# A helical minibinder against a Microviridae nonstructural protein

The target is a nonstructural protein from an unclassified member of the Microviridae, and the sequence used may represent one domain of it. Its binding site spans a helix, neighbouring strands and the adjoining loops.

Target sequence: MFLYSIYDKRACEFSFPVVLKNDSVAIRWFENSVNQLPAQNYFDYELHEVGAWDSETGITAVNRRVIEVQREEK

Starting binder, 75 residues: SPAERQRLFEEAKVRLQRLREIYRAKGPRASRRLKEALRDGIGVKNAIEQNGEVSEEALRLLQEKLSQAERDAAQ

This is the structural model for those sequences.
């Protein structure tokens, strides 16, 4: 499992992180969450992986990375 | 029990919807803290739905964010 967060580029802030299974689930989570936020500024947000969860060692610091989210309407 | 956690989750979603309506009614006068708590609550709620299971930890977190937002909305 991994920790994911929504980064607000205008505020320079990460949302409280959530634990999700993989990037595919995280992309859906990101899209659903951003669409439910007031002032639909989709391009002001980024999806980041901010950690990993290991049941034996706890949170393991992994490369923090931006996850590309497709925005093609077609 | 899983059934009790599911019931509490459904109640939390009703509280979240009420908070979204309050936030919308306040418009530009809504506080930053209310906006942040609502954002975090929406994220946690959606994570629970994507994972397909209401864990005790996720539910407790959602309820905490809702309580914070409700206090901020009452201001």
């Amino acid at each position: 499992m991994f920790l994911y967060s929504i980064y607000d580029k205008r505020a320079c802030e990460f949302s409280f992180p959530v634990v999700l299974k993989n990037d595919s689930v995280a992309i859906r989570w990101f899209e659903n969450s951003v669409n439910q936020l007031p002032a639909q500024n989709y391009f002001d947000y980024e999806l980041h992986e901010v950690g990993a969860w290991d049941s034996e060692t706890g949170i393991t610091a992994v490369n923090r990375r931006v996850i590309e989210v497709q925005r093609e309407e077609k | 029990s899983p059934a009790e956690r599911q019931r509490l989750f459904e109640e939390a979603k009703v509280r979240l919807q009420r908070l979204r309506e309050i936030y919308r009614a306040k418009g530009p006068r809504a506080s930053r803290r209310l906006k942040e708590a609502l954002r975090d609550g929406i994220g946690v709620k959606n994570a629970i739905e994507q994972n397909g299971e209401v864990s005790e930890e996720a539910l407790r977190l959602l309820q905490e964010k809702l309580s914070q937002a409700e206090r901020d909305a009452a201001q």

The binder's second helix makes most of the contacts, including those with W29, S33 and Q36 on the target helix. Its first helix reaches target Q36 and P38, and its third rests on target F16. All structures are computed, and each change in binding is a prediction model's assessment of the interface, not a measurement.

Each design is made from the baseline, the best design so far, and compared with it. Mutated positions always belong to the binder.

## The target helix and the surface around it

Design 1 combines R to I at position 20 with N to D at position 46 and is predicted to be highly damaging. In the baseline, binder R20 lies against target Q36, while binder N46 hydrogen-bonds to target S33 and Q36. The mutant cannot be placed reliably. Aspartate keeps the shape of asparagine but adds a charge and cannot donate a hydrogen bond, which may matter here, although either mutation could be responsible.

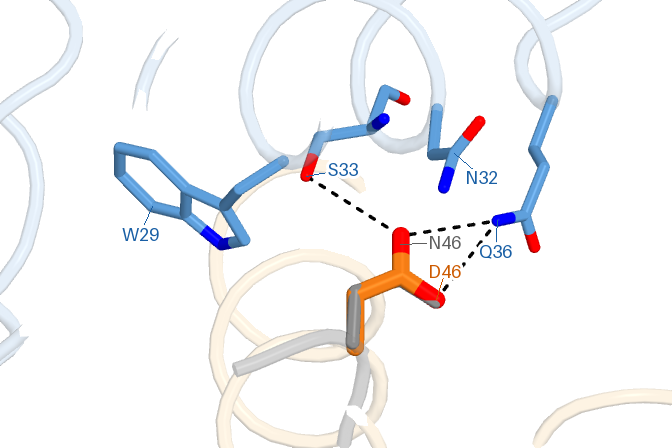
N to D at position 46 beside target W29, N32, S33 and Q36, with the old side chain gray, the new one orange and target residues blue. Here and below, any dashes link polar atoms that lie close in one sampled model; some don't hold up in repeat predictions, and the text doesn't count them.

Design 2 pairs R to I at position 20 with A to H at position 47, and the modelled interface deteriorates sharply. Binder A47 originally sits against target V18, where an imidazole ring may be too bulky. No dependable binding mode emerges, and the effect of histidine cannot be separated from that of replacing R20.

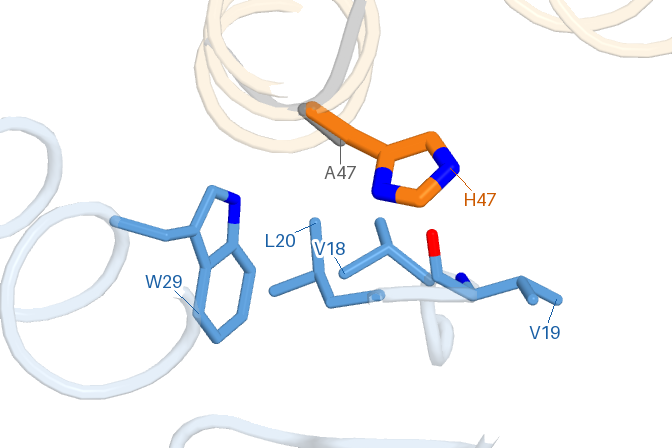
A to H at position 47, laid onto the baseline pose, with target V18, V19, L20 and W29.

In design 3, K to R at position 45 is expected to hurt. Binder K45 hydrogen-bonds to target Q36, whereas the arginine variant has no well-defined placement. Since the charge is unchanged, the reach or shape of the side chain is the likelier cause.

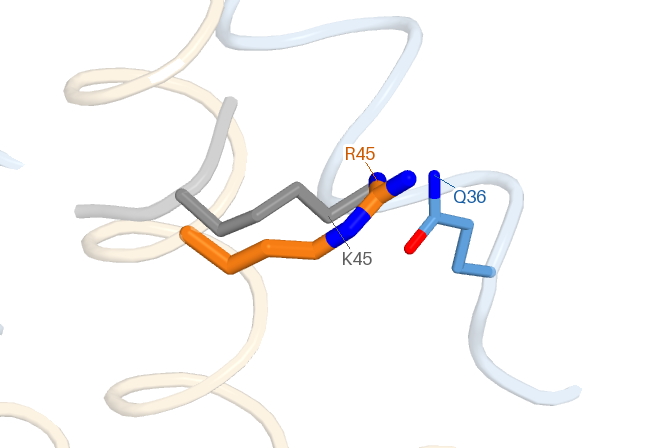
K to R at position 45, with target Q36.

Design 4 changes N to A at position 46, with a large predicted loss. Alanine cannot supply the hydrogen bonds to target S33 and Q36, and the docking becomes uncertain. This single mutation suggests that the N46 amide helps fix the binder against the target helix.

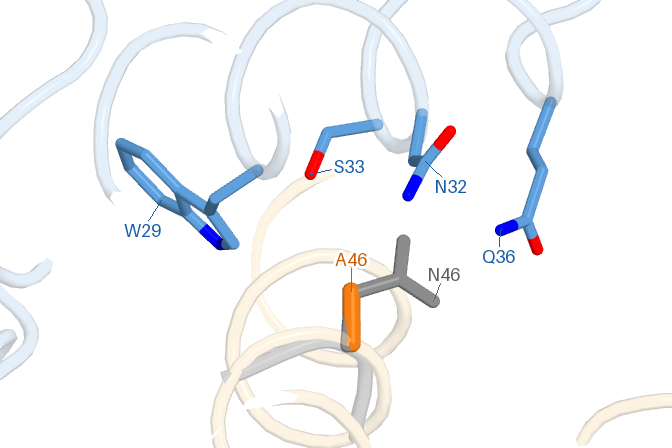
N to A at position 46, with target W29, N32, S33 and Q36.

## The flank at target E13 and F16

Design 5, with R to I at position 32 and L to Y at position 61, is predicted to be damaging. Binder R32 forms a salt bridge with target E13 in the baseline, and binder L61 touches target F16. Isoleucine cannot make that ion pair, and tyrosine brings a larger, partly polar ring to the F16 contact. The complex is too uncertain to show which matters more.

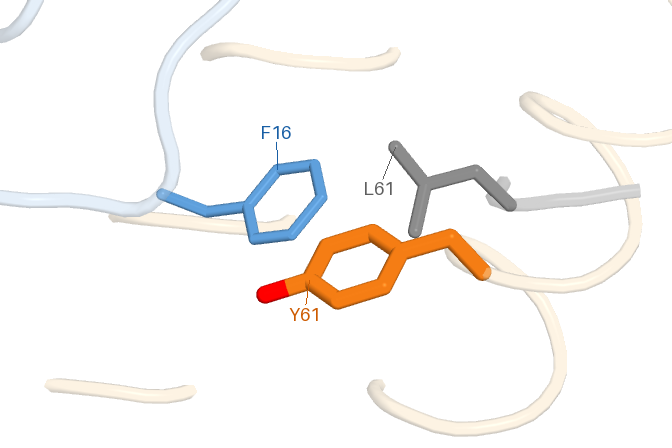
L to Y at position 61, with target F16.

## Along the target helix

The modelled interface deteriorates in design 6, which carries N to Y at position 46. The binder again lacks a reliable placement, plausibly because tyrosine cannot present its hydroxyl where the short amide meets target S33 and Q36. The contacts do not explain why the loss is smaller than with alanine.

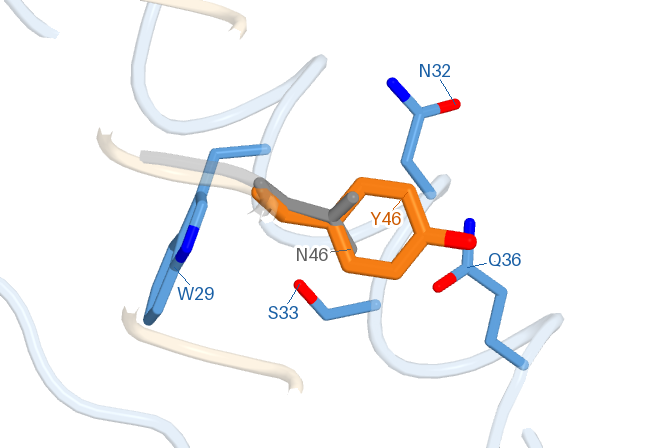
N to Y at position 46, laid onto the baseline pose, with target W29, N32, S33 and Q36.

Q to R at position 50, in design 7, is expected to hurt severely. Binder Q50 rests against target V25, R28 and W29. Arginine would bring a longer, positive side chain close to target R28, so repulsion or crowding is a reasonable inference, though the mutant gives no trustworthy pose to confirm it.

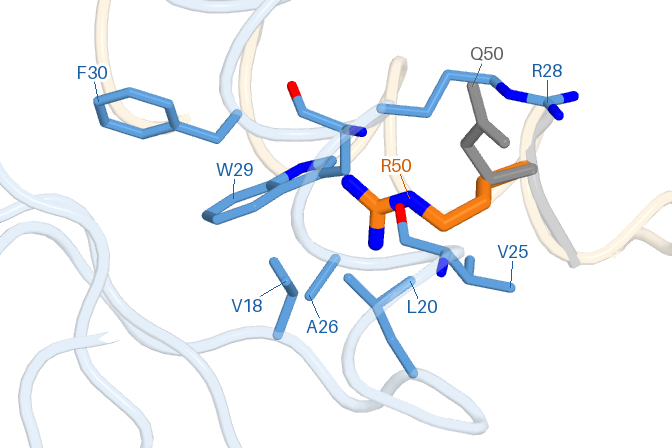
Q to R at position 50, laid onto the baseline pose, with target V18, L20, V25, A26, R28, W29 and F30.

## Target D8, E13 and the adjacent nonpolar patch

Design 8 changes E to K at position 36 and is predicted to be strongly advantageous. Binder E36 holds a negative charge close to target E13. Lysine lies against E13 without forming a salt bridge, so relief of repulsion is the probable benefit. Elsewhere, binder R39 gains a salt bridge to target D8, and binder R24 comes into contact with target P38. This design becomes the baseline.

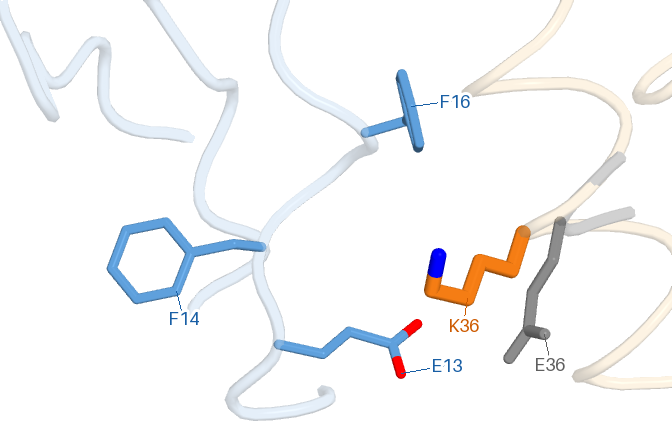
E to K at position 36, with target E13, F14 and F16.

With R to F at position 39 and Q to A at position 50, design 9 improves the modelled interface. Binder R39 had paired with target D8 and E13. Phenylalanine gives up those salt bridges and settles among target I6, S15, S33, V34, L37 and Y45, a largely nonpolar patch suited to a hydrophobic side chain. At position 50, the glutamine's contact with target V25 and R28 gives way to an alanine that only grazes L20 and V25. Binder K35 also loses a hydrogen bond to target Q40.

The new packing is an attractive explanation, but neither mutation is tested alone. Both are carried forward, with K36, in the new baseline.

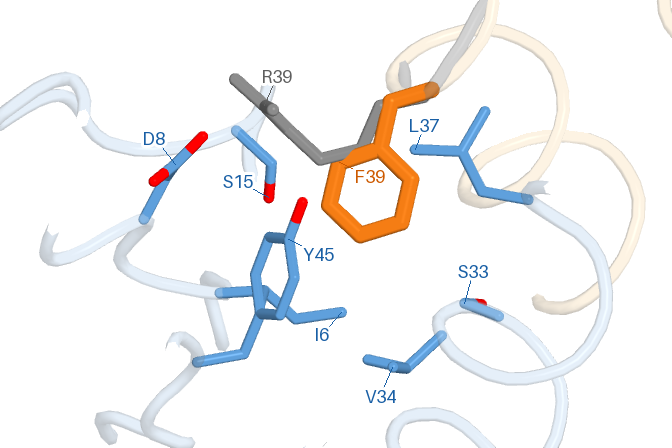
R to F at position 39, with target I6, D8, S15, S33, V34, L37 and Y45.

In design 10, K to T at position 36 is predicted to be tolerated, with essentially no change. Threonine hydrogen-bonds to target E13 in place of the lysine's packing contact. That a neutral residue does about as well supports the idea that the earlier gain comes from removing the negative charge. The baseline keeps K36.

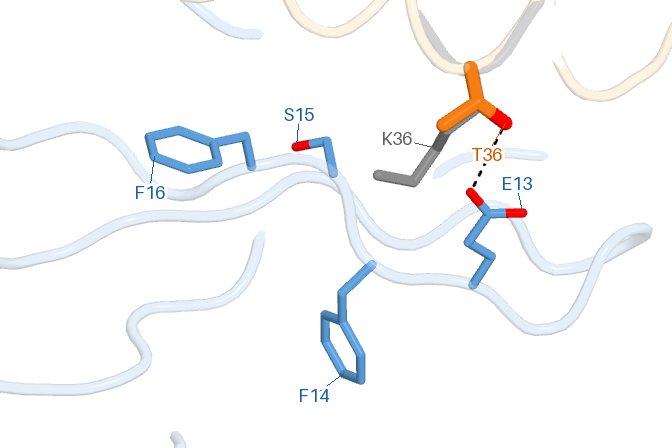
K to T at position 36, with target E13, F14, S15 and F16.

## The edges at target P38, V25 and F16

Design 11 combines Y to A at position 23 with A to G at position 50, and the modelled interface deteriorates greatly. Binder Y23 covers target L37 and P38 and hydrogen-bonds to Q40, while alanine retains only the P38 contact. G50 loses the light touch on target L20 and V25, and glycine may also loosen the helix.

Binder R24 leaves target P38, and binder K35 loses its links to target D8 and L37. New contacts appear but evidently do not compensate: binder K36 forms a salt bridge with target E13 and a hydrogen bond to the F14 backbone, and binder L38 meets target P38. The loss cannot be assigned to either mutation alone.

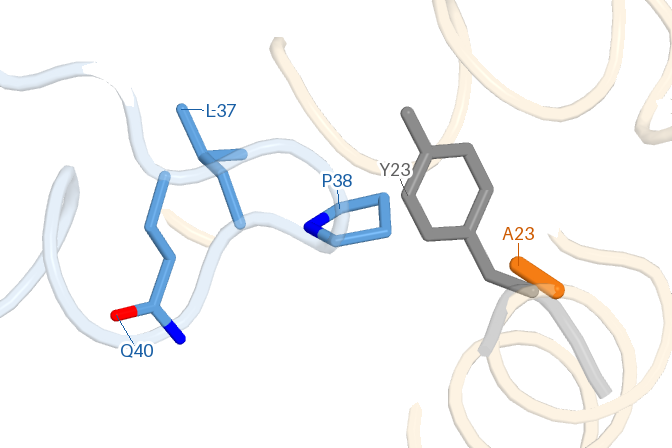
Y to A at position 23, with target L37, P38 and Q40.

R to K at position 32 and L to I at position 61, together in design 12, leave the predicted interface about the same. By now binder R32 only brushes target E13, so little seems to be lost when lysine makes no persistent contact. Isoleucine rests on target F16 as leucine does. Neither mutation is retained.

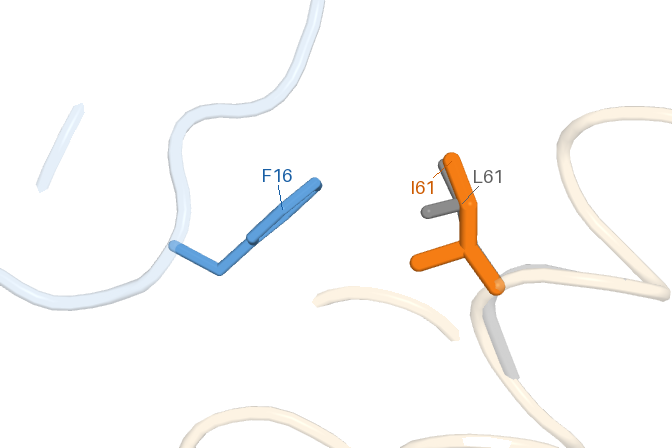
L to I at position 61, with target F16.

## Around target Q36 and L37

Design 13 carries R to Q at position 20 and N to E at position 46 and is expected to hurt badly. In this baseline, binder R20 both touches target Q36 and hydrogen-bonds to its backbone, and binder N46 still links target S33 and Q36. The mutant has no settled binding mode. A longer, charged residue at 46 may disrupt those links, in keeping with the other replacements there, but the shorter side chain at 20 could also contribute.

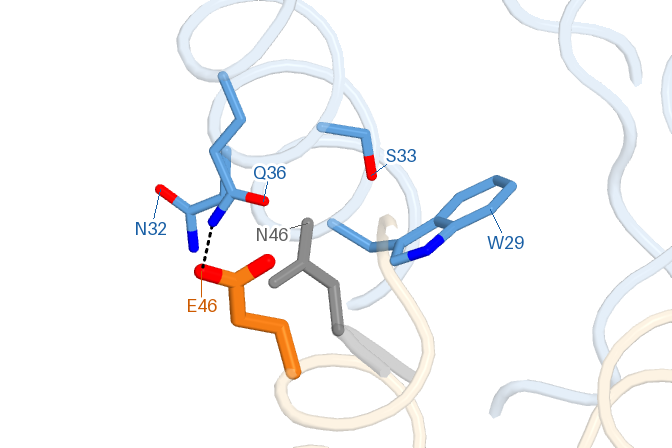
N to E at position 46, with target W29, N32, S33 and Q36.

F to L at position 39, in design 14, is predicted to be tolerated, with no clear gain or loss. Leucine keeps the contacts with target I6, S15, L37 and Y45 but no longer reaches S33 or V34. The patch therefore appears to accept an aliphatic side chain as readily as an aromatic one. F39 stays in the baseline.

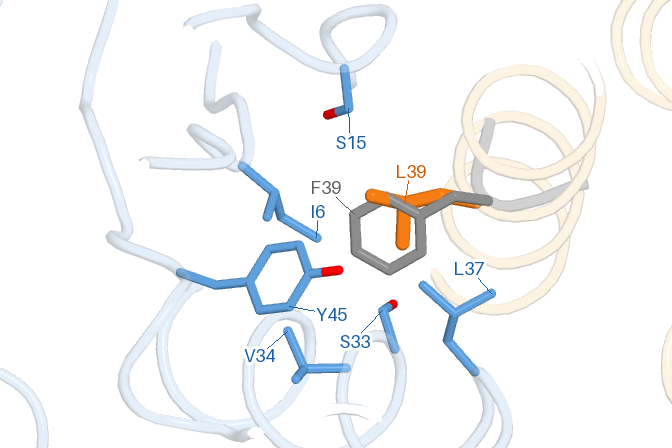
F to L at position 39, with target I6, S15, S33, V34, L37 and Y45.

Design 15 joins K to L at position 35 with N to A at position 46, a pair predicted to be severely damaging. Binder K35 forms a salt bridge with target D8, hydrogen-bonds to Y45 and lies along L37. Leucine can make neither polar interaction, alanine removes the bonds to target S33 and Q36, and the binder's placement becomes unreliable. Because alanine at 46 causes a large loss by itself in design 4, this result says little about position 35.

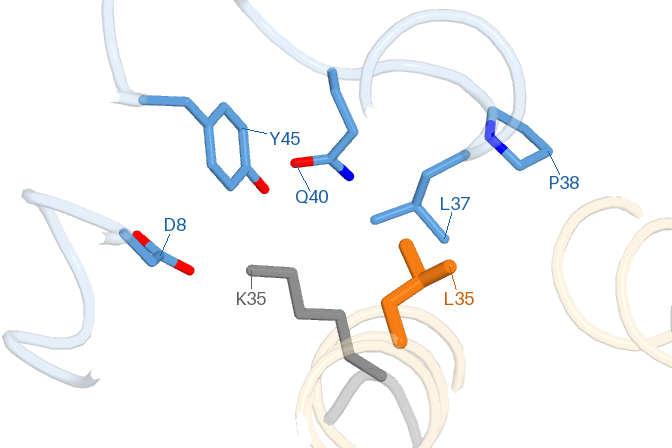
K to L at position 35, laid onto the baseline pose, with target D8, L37, P38, Q40 and Y45.

The modelled interface deteriorates in design 16, with K to R at position 35 and K to S at position 65. Binder R35 preserves the bonds to target D8 and Y45 and adds one to Q40, but gives up the packing on L37. Binder K65 lies against target F16, which the short serine scarcely reaches, although binder V44 now contacts that ring. Lost nonpolar contact may outweigh the additions, but the two mutations are not separated.

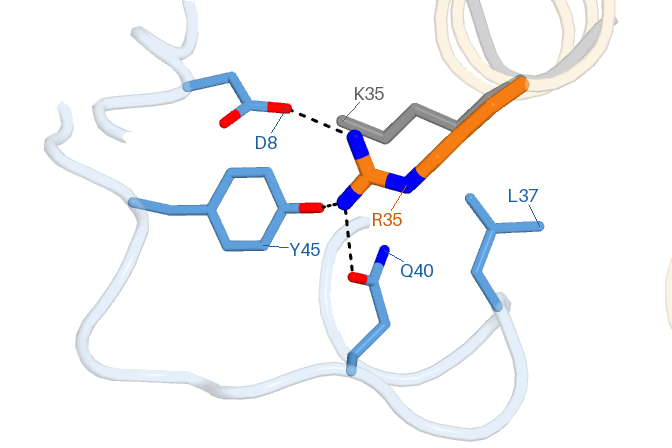
K to R at position 35, with target D8, L37, Q40 and Y45.

## The whole interface

Design 9 is the best overall. It carries E to K at position 36, R to F at position 39 and Q to A at position 50, and its confidently modelled interface is predicted to be far better than the starting one.

Final sequence: SPAERQRLFEEAKVRLQRLREIYRAKGPRASRRLKKALFDGIGVKNAIEANGEVSEEALRLLQEKLSQAERDAAQ

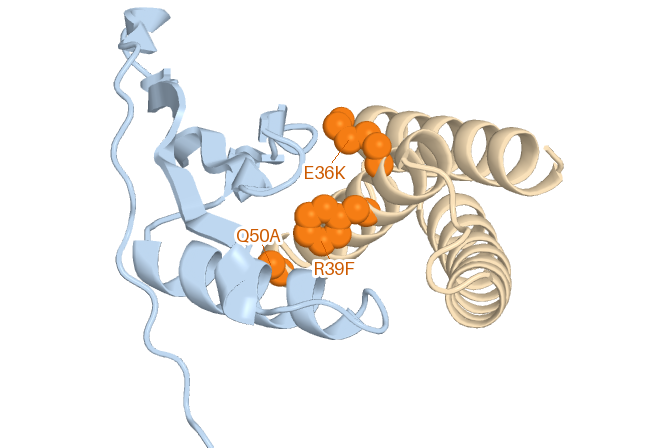
The final complex, with the target pale blue, the binder pale orange and the side chains that differ from the start as orange spheres.

The predictions favor short, neutral asparagine at binder position 46, bonded to target S33 and Q36, and lysine over arginine at 45. Near target E13, they favor lysine or threonine at 36 and disfavor glutamate. Position 39 accepts phenylalanine or leucine against the patch around target I6, L37 and Y45. Alanine is compatible with position 50, where arginine is best avoided.

Evidence from paired mutations is less direct, but it favors keeping binder R20 on target Q36, Y23 over the P38 loop, K35 beside D8 and L37, and a small A47 against V18. Target F16 is best left covered by leucine or isoleucine at 61 and a long side chain at 65. Binder D40, G43 and N51 make hydrogen bonds involving the backbone, to target F16, W29 and V19 respectively, and binder I42 packs beside target L37, but these positions remain untested.